# A minibinder on the aromatic face of a cold-shock protein

The starting design is a helical minibinder of 82 residues that lies against the strands of its target, a putative cold-shock DNA-binding protein. All structures and binding outcomes here are computed predictions, with nothing measured in the lab.

Target: MPTGTVKFFNEDKGFGFITPENGGTDVFVHVSALQRGGTLKEGQKVSYELGQDRKTGKSKAENVSAL

Starting design: GEEEEELSEEERERIIREARRAIRQMPDMPPWQKDILRAAVELLIFGERSRRERRELFKMVLENFLNDKEFEYMLRIVRKVQ

Here is the predicted structure of the unmutated complex.
């Protein structure tokens, strides 16, 4: 189960990035991917699932939960 | 600072319009991704964070959703801000 720390999150626009615990490229997160709704804060630890953007193949976070 | 005040309000609005037009025309992109790209442009131009942080965020968003051609095109549109 991937985990990481929120590197940046803009509450007004509902998006940010997660730095994976095991290293690697930062992972995009949109507020709609939060399992319980709400928002995220910079520095918050989360668990998530990896998805991919169909157009670019870049990773994105899905089913995100605060830890 | 000189760089912080170089763009007029009119120029900033023109850049936003051009960026929004480019985003509207991008294929194979769901509406929520286009919303994020539009937000990234607004944060680049009007955001309260430092210029360095705004540029970094903008490029991170672009790299996640745009191919190389689209990425370079968007950078040309906003280059006066950077």

The binder's helix 2 (Trp32, Ile36, Leu43) and helix 3 (Leu57, Met60, Val61, Phe65) cover five target rings: Phe8, Phe15, Phe17, Phe28 and His30. Around them, binder Glu42 and Glu70 form salt bridges with target Lys13 and Lys55, respectively. Each variant is made from, and compared with, the parent sequence, meaning the best design so far.

## The aromatic patch and its rim

What happens when arginine 49 goes to tryptophan and glutamate 70 to alanine?

Result: Computed binding goes down sharply. In the parent, loop residue Arg49 rests on target Phe8, and Glu70 in helix 4 pairs with target Lys55. The variant cannot be placed reliably on the target, and neither replacement can be singled out.

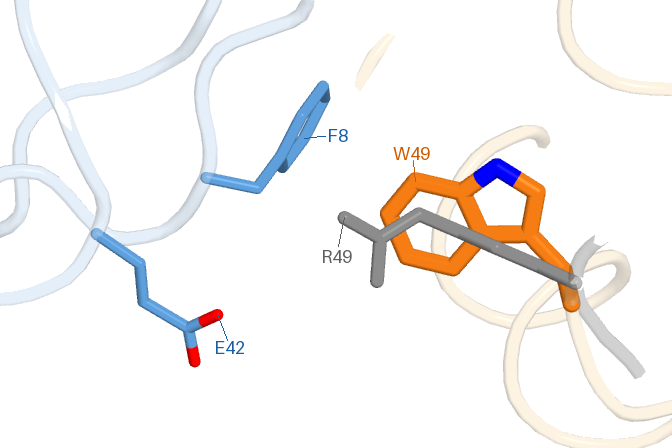
Arginine 49 to tryptophan, with the old side chain gray, the new one orange, and target Phe8 and Glu42 blue. The close-ups each come from a single predicted structure, whose polar contacts are dashed; the text follows the consensus of the predictions, so the two can differ.

How does helix 3 take glutamate 56 to aspartate and phenylalanine 65 to glutamine?

Result: Computed binding holds about level, and the parent stays. Position 56 loses only a faint contact with target Lys7. Gln65 still lies against target Phe28, suggesting that this contact does not require a ring.

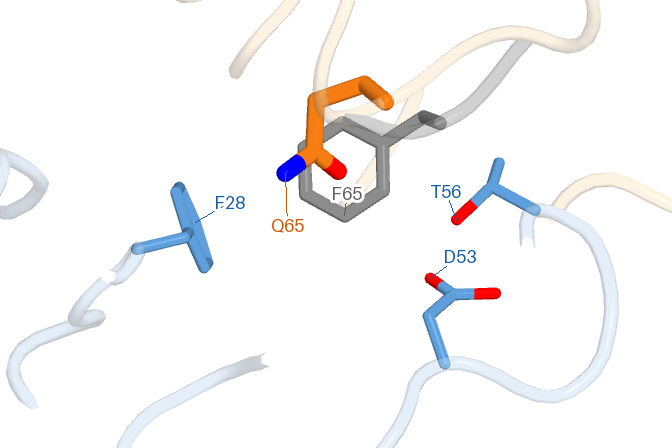
Phenylalanine 65 to glutamine, beside target Phe28, Asp53 and Thr56.

What about isoleucine 36 to valine, in helix 2?

Result: Computed binding goes up by a large margin, and Val36 enters the parent sequence. One carbon smaller, it keeps target Phe15 and Phe28 but gives up His30. Binder Met60 now reaches target Asp26, and binder Phe65 reaches target Asp53, so the smaller side chain may let both helices settle more snugly.

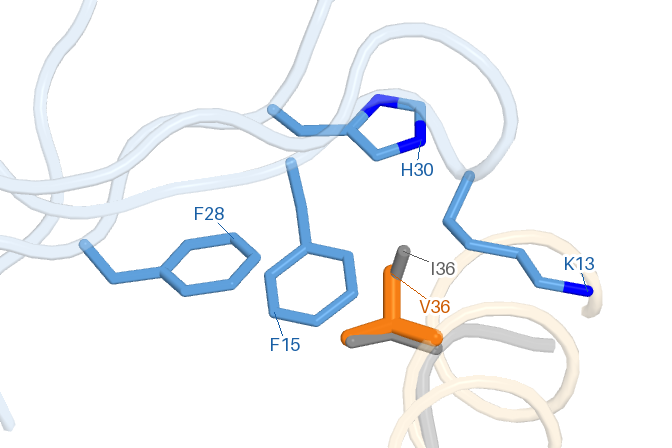
Isoleucine 36 to valine, among target Phe15, Phe28 and His30.

What comes of glutamate 42 to glutamine with valine 61 to threonine?

Result: Computed binding is about unchanged, and neither is kept. The salt bridge to target Lys13 fades to a glancing contact. Thr61, shaped like valine but more polar, holds target Phe15 and loses Phe17. These losses appear tolerable here.

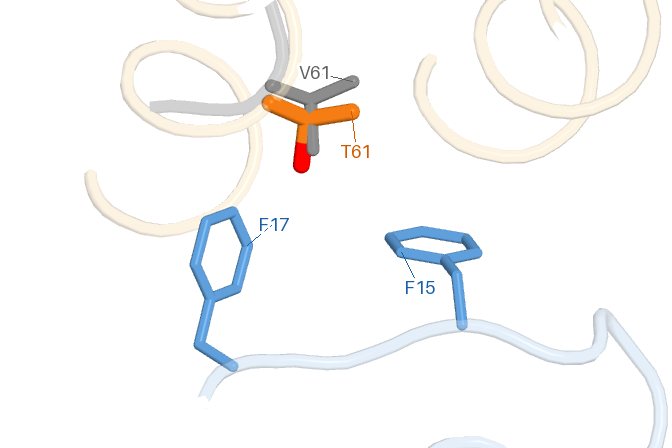
Valine 61 to threonine, over target Phe15 and Phe17.

## Beside the target's Lys55 loop

What follows from glutamate 63 to proline and leucine 66 to alanine?

Result: Computed binding goes down, so the parent stands. Pro63 gains a backbone hydrogen bond to target Lys58, and loop position 66 still skims target Thr56. However, binder Leu57, Met60 and Phe65 each lose a contact, perhaps because proline distorts their helix.

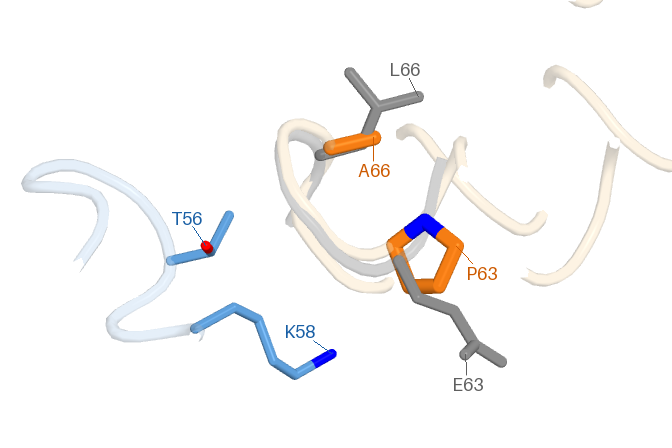
Glutamate 63 to proline and leucine 66 to alanine, near target Thr56 and Lys58.

Does aspartate 28 to glutamate, in a binder loop, make a difference?

Result: Computed binding hardly moves, and Asp28 stays. The longer acid trades a salt bridge with target Arg54 for a light touch on Lys55, which suggests the bridge contributes little.

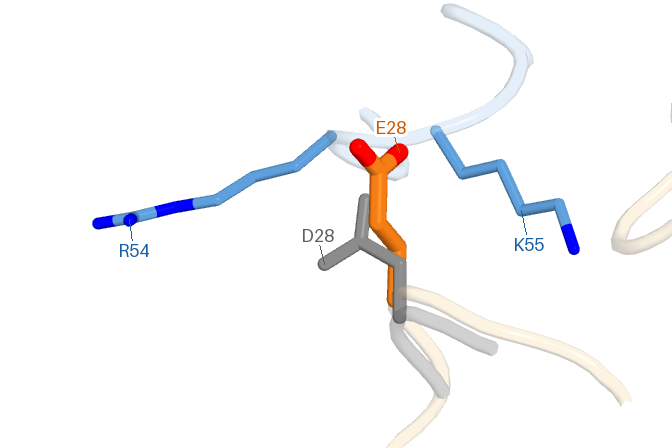
Aspartate 28 to glutamate, beside target Arg54 and Lys55.

## Along helix 2

How do leucine 43 to histidine and glutamate 56 to serine fare?

Result: Computed binding goes down steeply, and both are dropped. Neither new residue holds on to the target, and binder Glu42 loses its salt bridge. Since position 56 lost its contact harmlessly before, the likelier cause is removing the hydrophobic Leu43 from target Phe15.

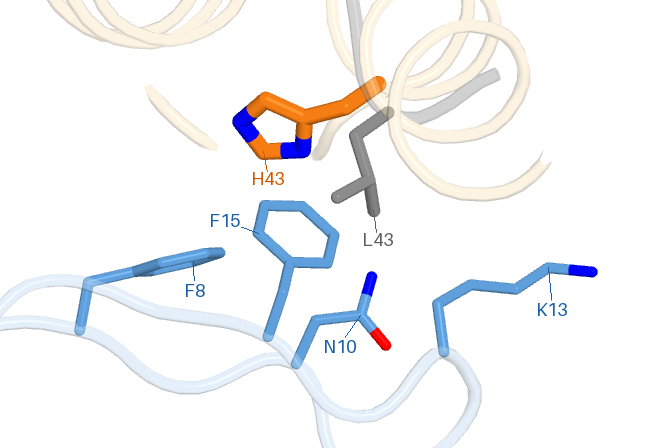
Leucine 43 to histidine, near target Asn10, Lys13 and Phe15.

What if glutamine 33 goes to lysine and glutamate 42 to glutamine?

Result: Computed binding goes far down, leaving the parent in place. Lys33 turns a hydrogen bond with target Asp53 into a salt bridge, while Gln42 lets go of target Lys13. Both replacements make the binder more positive, which may suit this lysine-rich surface poorly.

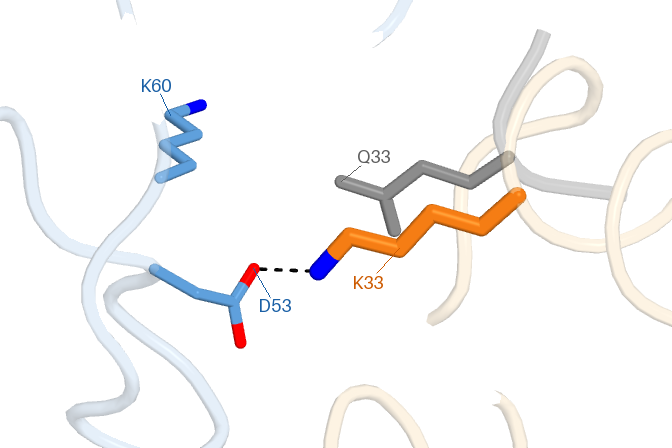
Glutamine 33 to lysine, with target Asp53 and Lys60.

And alanine 39 to valine, again with glutamate 42 to glutamine?

Result: This pair sends computed binding down sharply and is discarded. Val39 adds target Phe15 to its Lys13 contact, but position 42 loses its bridge, and helix 3 loses target Asp26 and Asp53. Gln42 was tolerated once, so bulk at 39 may be propping the binder away.

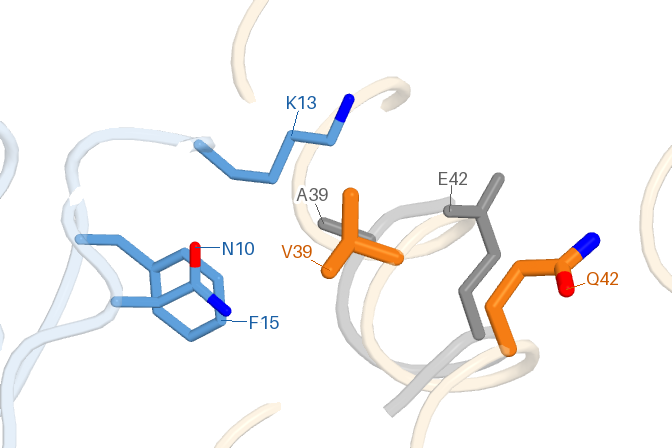
Alanine 39 to valine and glutamate 42 to glutamine, near target Asn10, Lys13 and Phe15.

## Around target Phe28

What do methionine 29 to leucine and asparagine 64 to glutamine do?

Result: Computed binding goes up, and both join the parent sequence. Loop position 29 still only brushes target Lys55. Gln64 keeps the backbone hydrogen bond to target Thr56, while its longer side chain reaches target Phe28 and hydrogen bonds to the backbone of Ser59. That reach plausibly helps, though it is not tested alone.

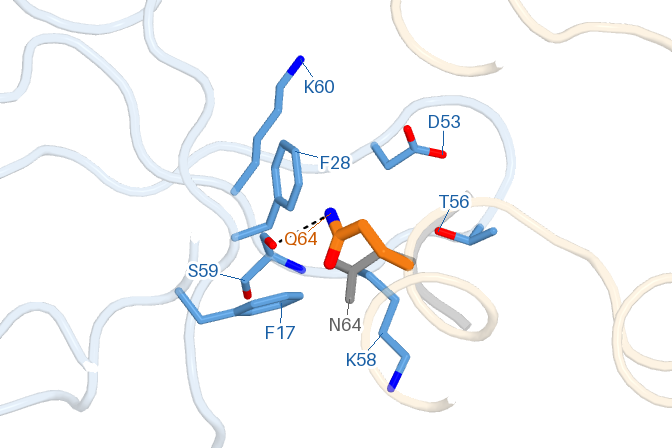
Asparagine 64 to glutamine, among target Phe28, Thr56 and Ser59.

What is the effect of valine 36 to proline with glutamate 63 to lysine?

Result: Computed binding goes down a long way, and neither is retained. Position 63 keeps its faint contacts, but Pro36 loses target Phe28, and binder Trp32 comes off target Phe28 and His30. Proline lacks the backbone hydrogen a helix uses, so it may bend helix 2.

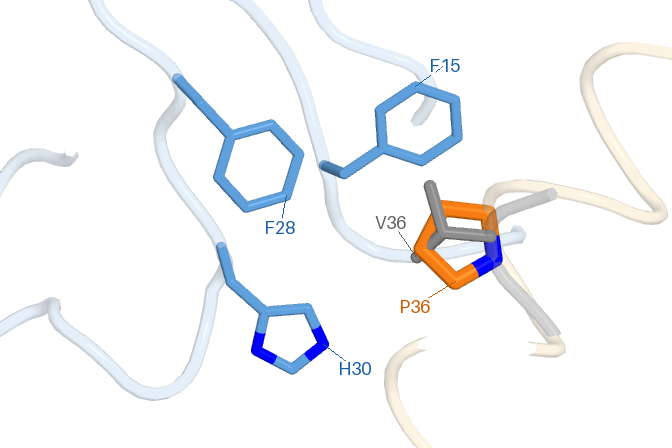
Valine 36 to proline, facing target Phe15, Phe28 and His30.

## The Phe8 and Phe15 side of the target

Does arginine 49 to methionine matter?

Result: Computed binding stays about the same, and Arg49 remains. Methionine still covers target Phe8 but cannot keep the salt bridge to the target's own Glu42, so the charge seems dispensable.

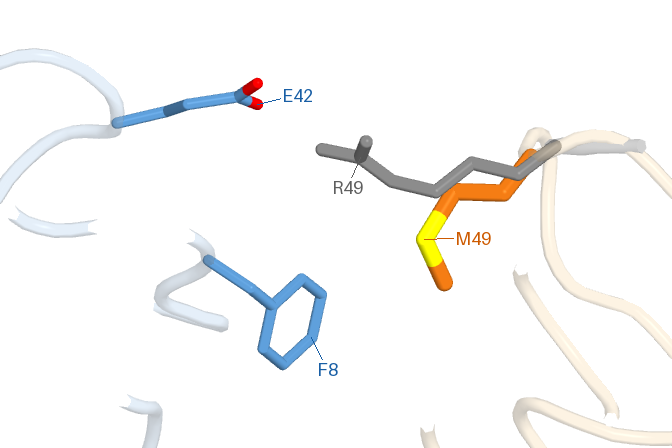
Arginine 49 to methionine, beside target Phe8 and Glu42.

How about leucine 29 to methionine together with leucine 43 to lysine?

Result: Computed binding goes down, and the parent is kept. Met29 grazes target Lys55 as leucine does, while Lys43 leaves target Phe15 and just brushes Asn10. Hydrogen bonds from binder Pro27 and Gln33 also disappear. As with histidine, a polar residue at 43 seems a poor cover for the ring.

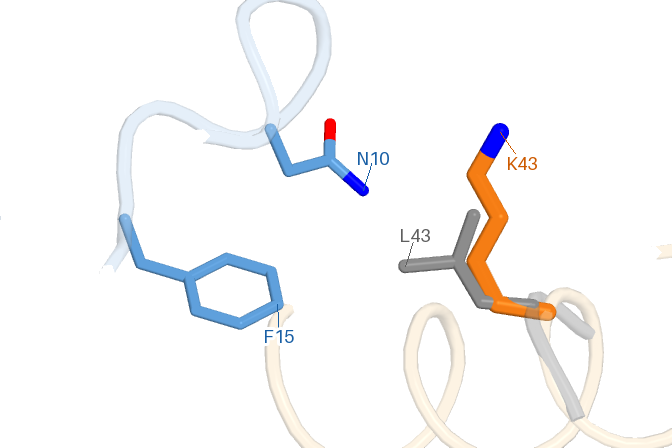
Leucine 43 to lysine, near target Asn10 and Phe15.

What happens with proline 30 to leucine and alanine 39 to glycine?

Result: Computed binding goes up, and both are carried forward. Loop position 30 has no lasting target contact either way. Gly39 eases off target Lys13, and binder Glu42 now lies against that lysine. This fits a preference for little bulk at 39, though a change in the loop could also contribute.

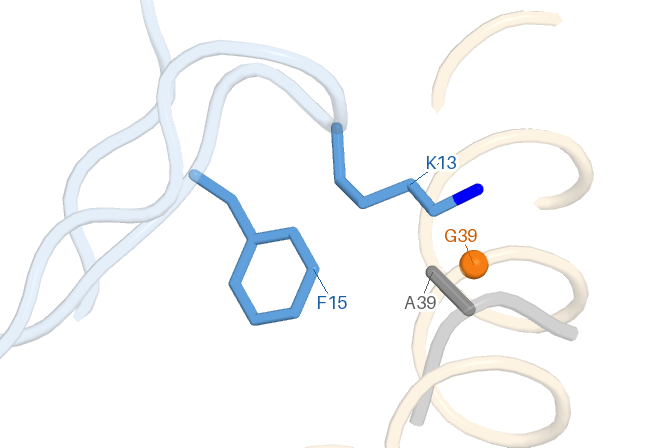
Alanine 39 to glycine, next to target Lys13 and Phe15.

## Helix 3 and the binder's loops

What does valine 61 to threonine do alone?

Result: Computed binding is essentially level, so Val61 stays. Thr61 keeps target Phe15, while it and binder Leu57 again lose target Phe17. Those particular contacts appear to matter little.

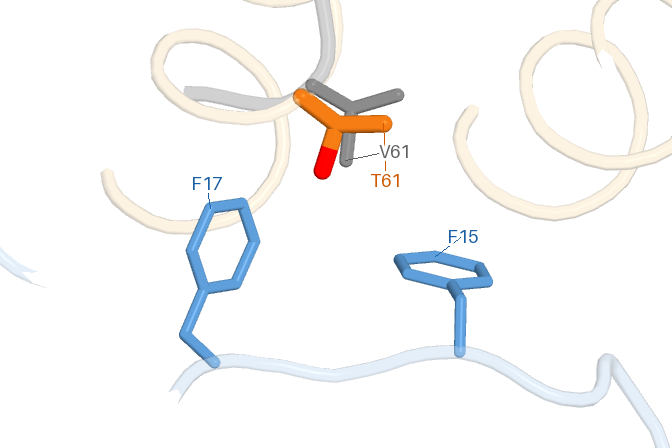
Valine 61 to threonine, against target Phe15 and Phe17.

What about leucine 29 to histidine and leucine 57 to histidine?

Result: The pair takes computed binding up and enters the parent sequence. His29 makes fuller contact with target Lys55. His57 keeps target Phe8 but leaves Phe17, and binder Met60 spreads onto target Lys7 and Phe8. Either the loop contact or the repacking around Phe8 could be responsible.

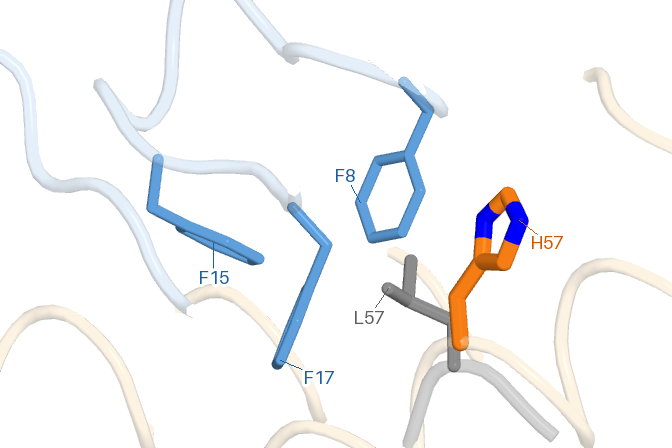
Leucine 57 to histidine, with target Phe8, Phe15 and Phe17.

How does histidine 29 to isoleucine compare?

Result: Computed binding shows little change, and His29 is retained. Isoleucine only skims target Lys55, so the fuller contact seems unnecessary, which points to His57 as the likelier source of the previous gain.

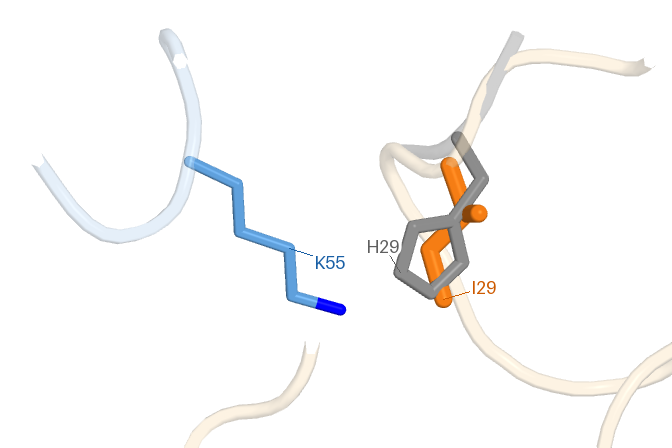
Histidine 29 to isoleucine, beside target Lys55.

What comes of methionine 60 to tyrosine and leucine 66 to asparagine?

Result: Computed binding goes down heavily, and the parent stands. With no dependable model of this complex, the new contacts are unknown. Leu66 hardly meets target Thr56, whereas flexible Met60 fits among target Lys7, Phe8, Phe17 and Asp26, where a rigid ring may lack room.

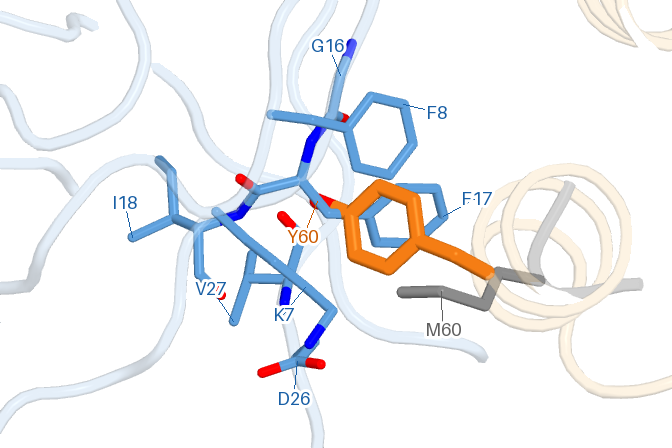
Methionine 60 to tyrosine, overlaid on the parent's pose near target Lys7, Phe8, Phe17 and Asp26.

What if histidine 57 goes to leucine and glutamate 63 to glycine?

Result: Computed binding goes down sharply, and neither is kept. Both positions retain their target partners, so their own contacts do not explain it. Elsewhere the packing shifts, and binder Gln33 loses its hydrogen bond to target Asp53. Glycine may loosen helix 3, and losing His57 may add to the cost.

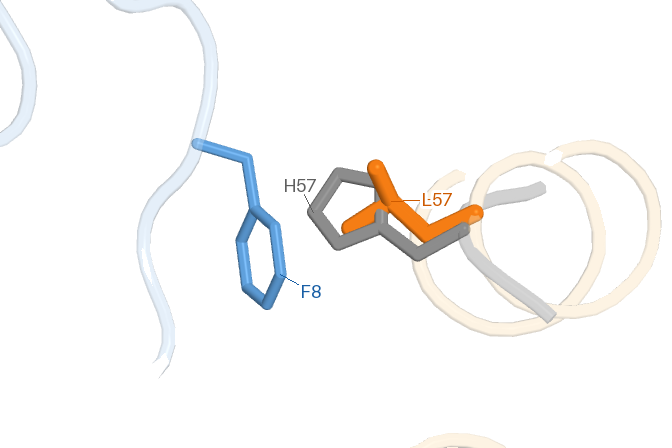
Histidine 57 to leucine, against target Phe8.

## The whole interface

The best design carries His29, Leu30, Val36, Gly39, His57 and Gln64, and its computed binding is far above that of the start.

Final design: GEEEEELSEEERERIIREARRAIRQMPDHLPWQKDVLRGAVELLIFGERSRRERREHFKMVLEQFLNDKEFEYMLRIVRKVQ

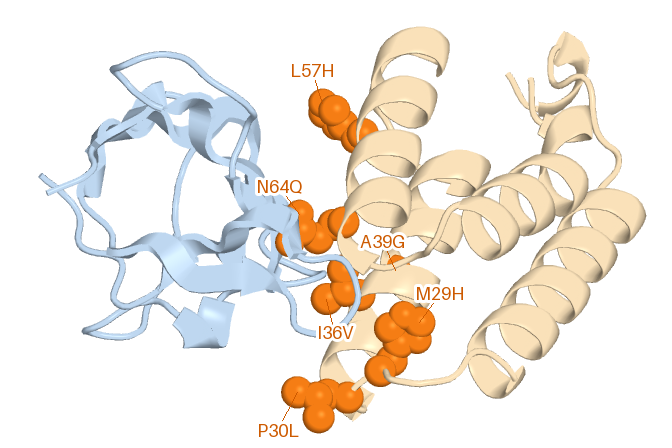
The final complex, with the target pale blue, the binder pale orange and side chains that differ from the start as orange spheres.

The predictions favor a closely fitted, mostly hydrophobic cover for the target's rings, built from binder Trp32, Val36, Leu43 and a flexible Met60. Valine at 36 is the only gain traced to a single replacement. Paired replacements suggest a tiny residue at 39, histidine at 57 against target Phe8, and glutamine at 64 to reach the target's backbone.

At the rim, binder Gln33, Glu42 and Glu70 supply polar partners for target Asp53, Lys13 and Lys55, though individual salt bridges often appear expendable. Binder positions 28, 29, 49, 61 and 65 tolerate some change. The predictions argue against polar residues at 43, extra bulk at 39 or 60, added positive charge along helix 2, proline at 36 or 63, and glycine at 63, with the caution that each of these arrives alongside a second replacement.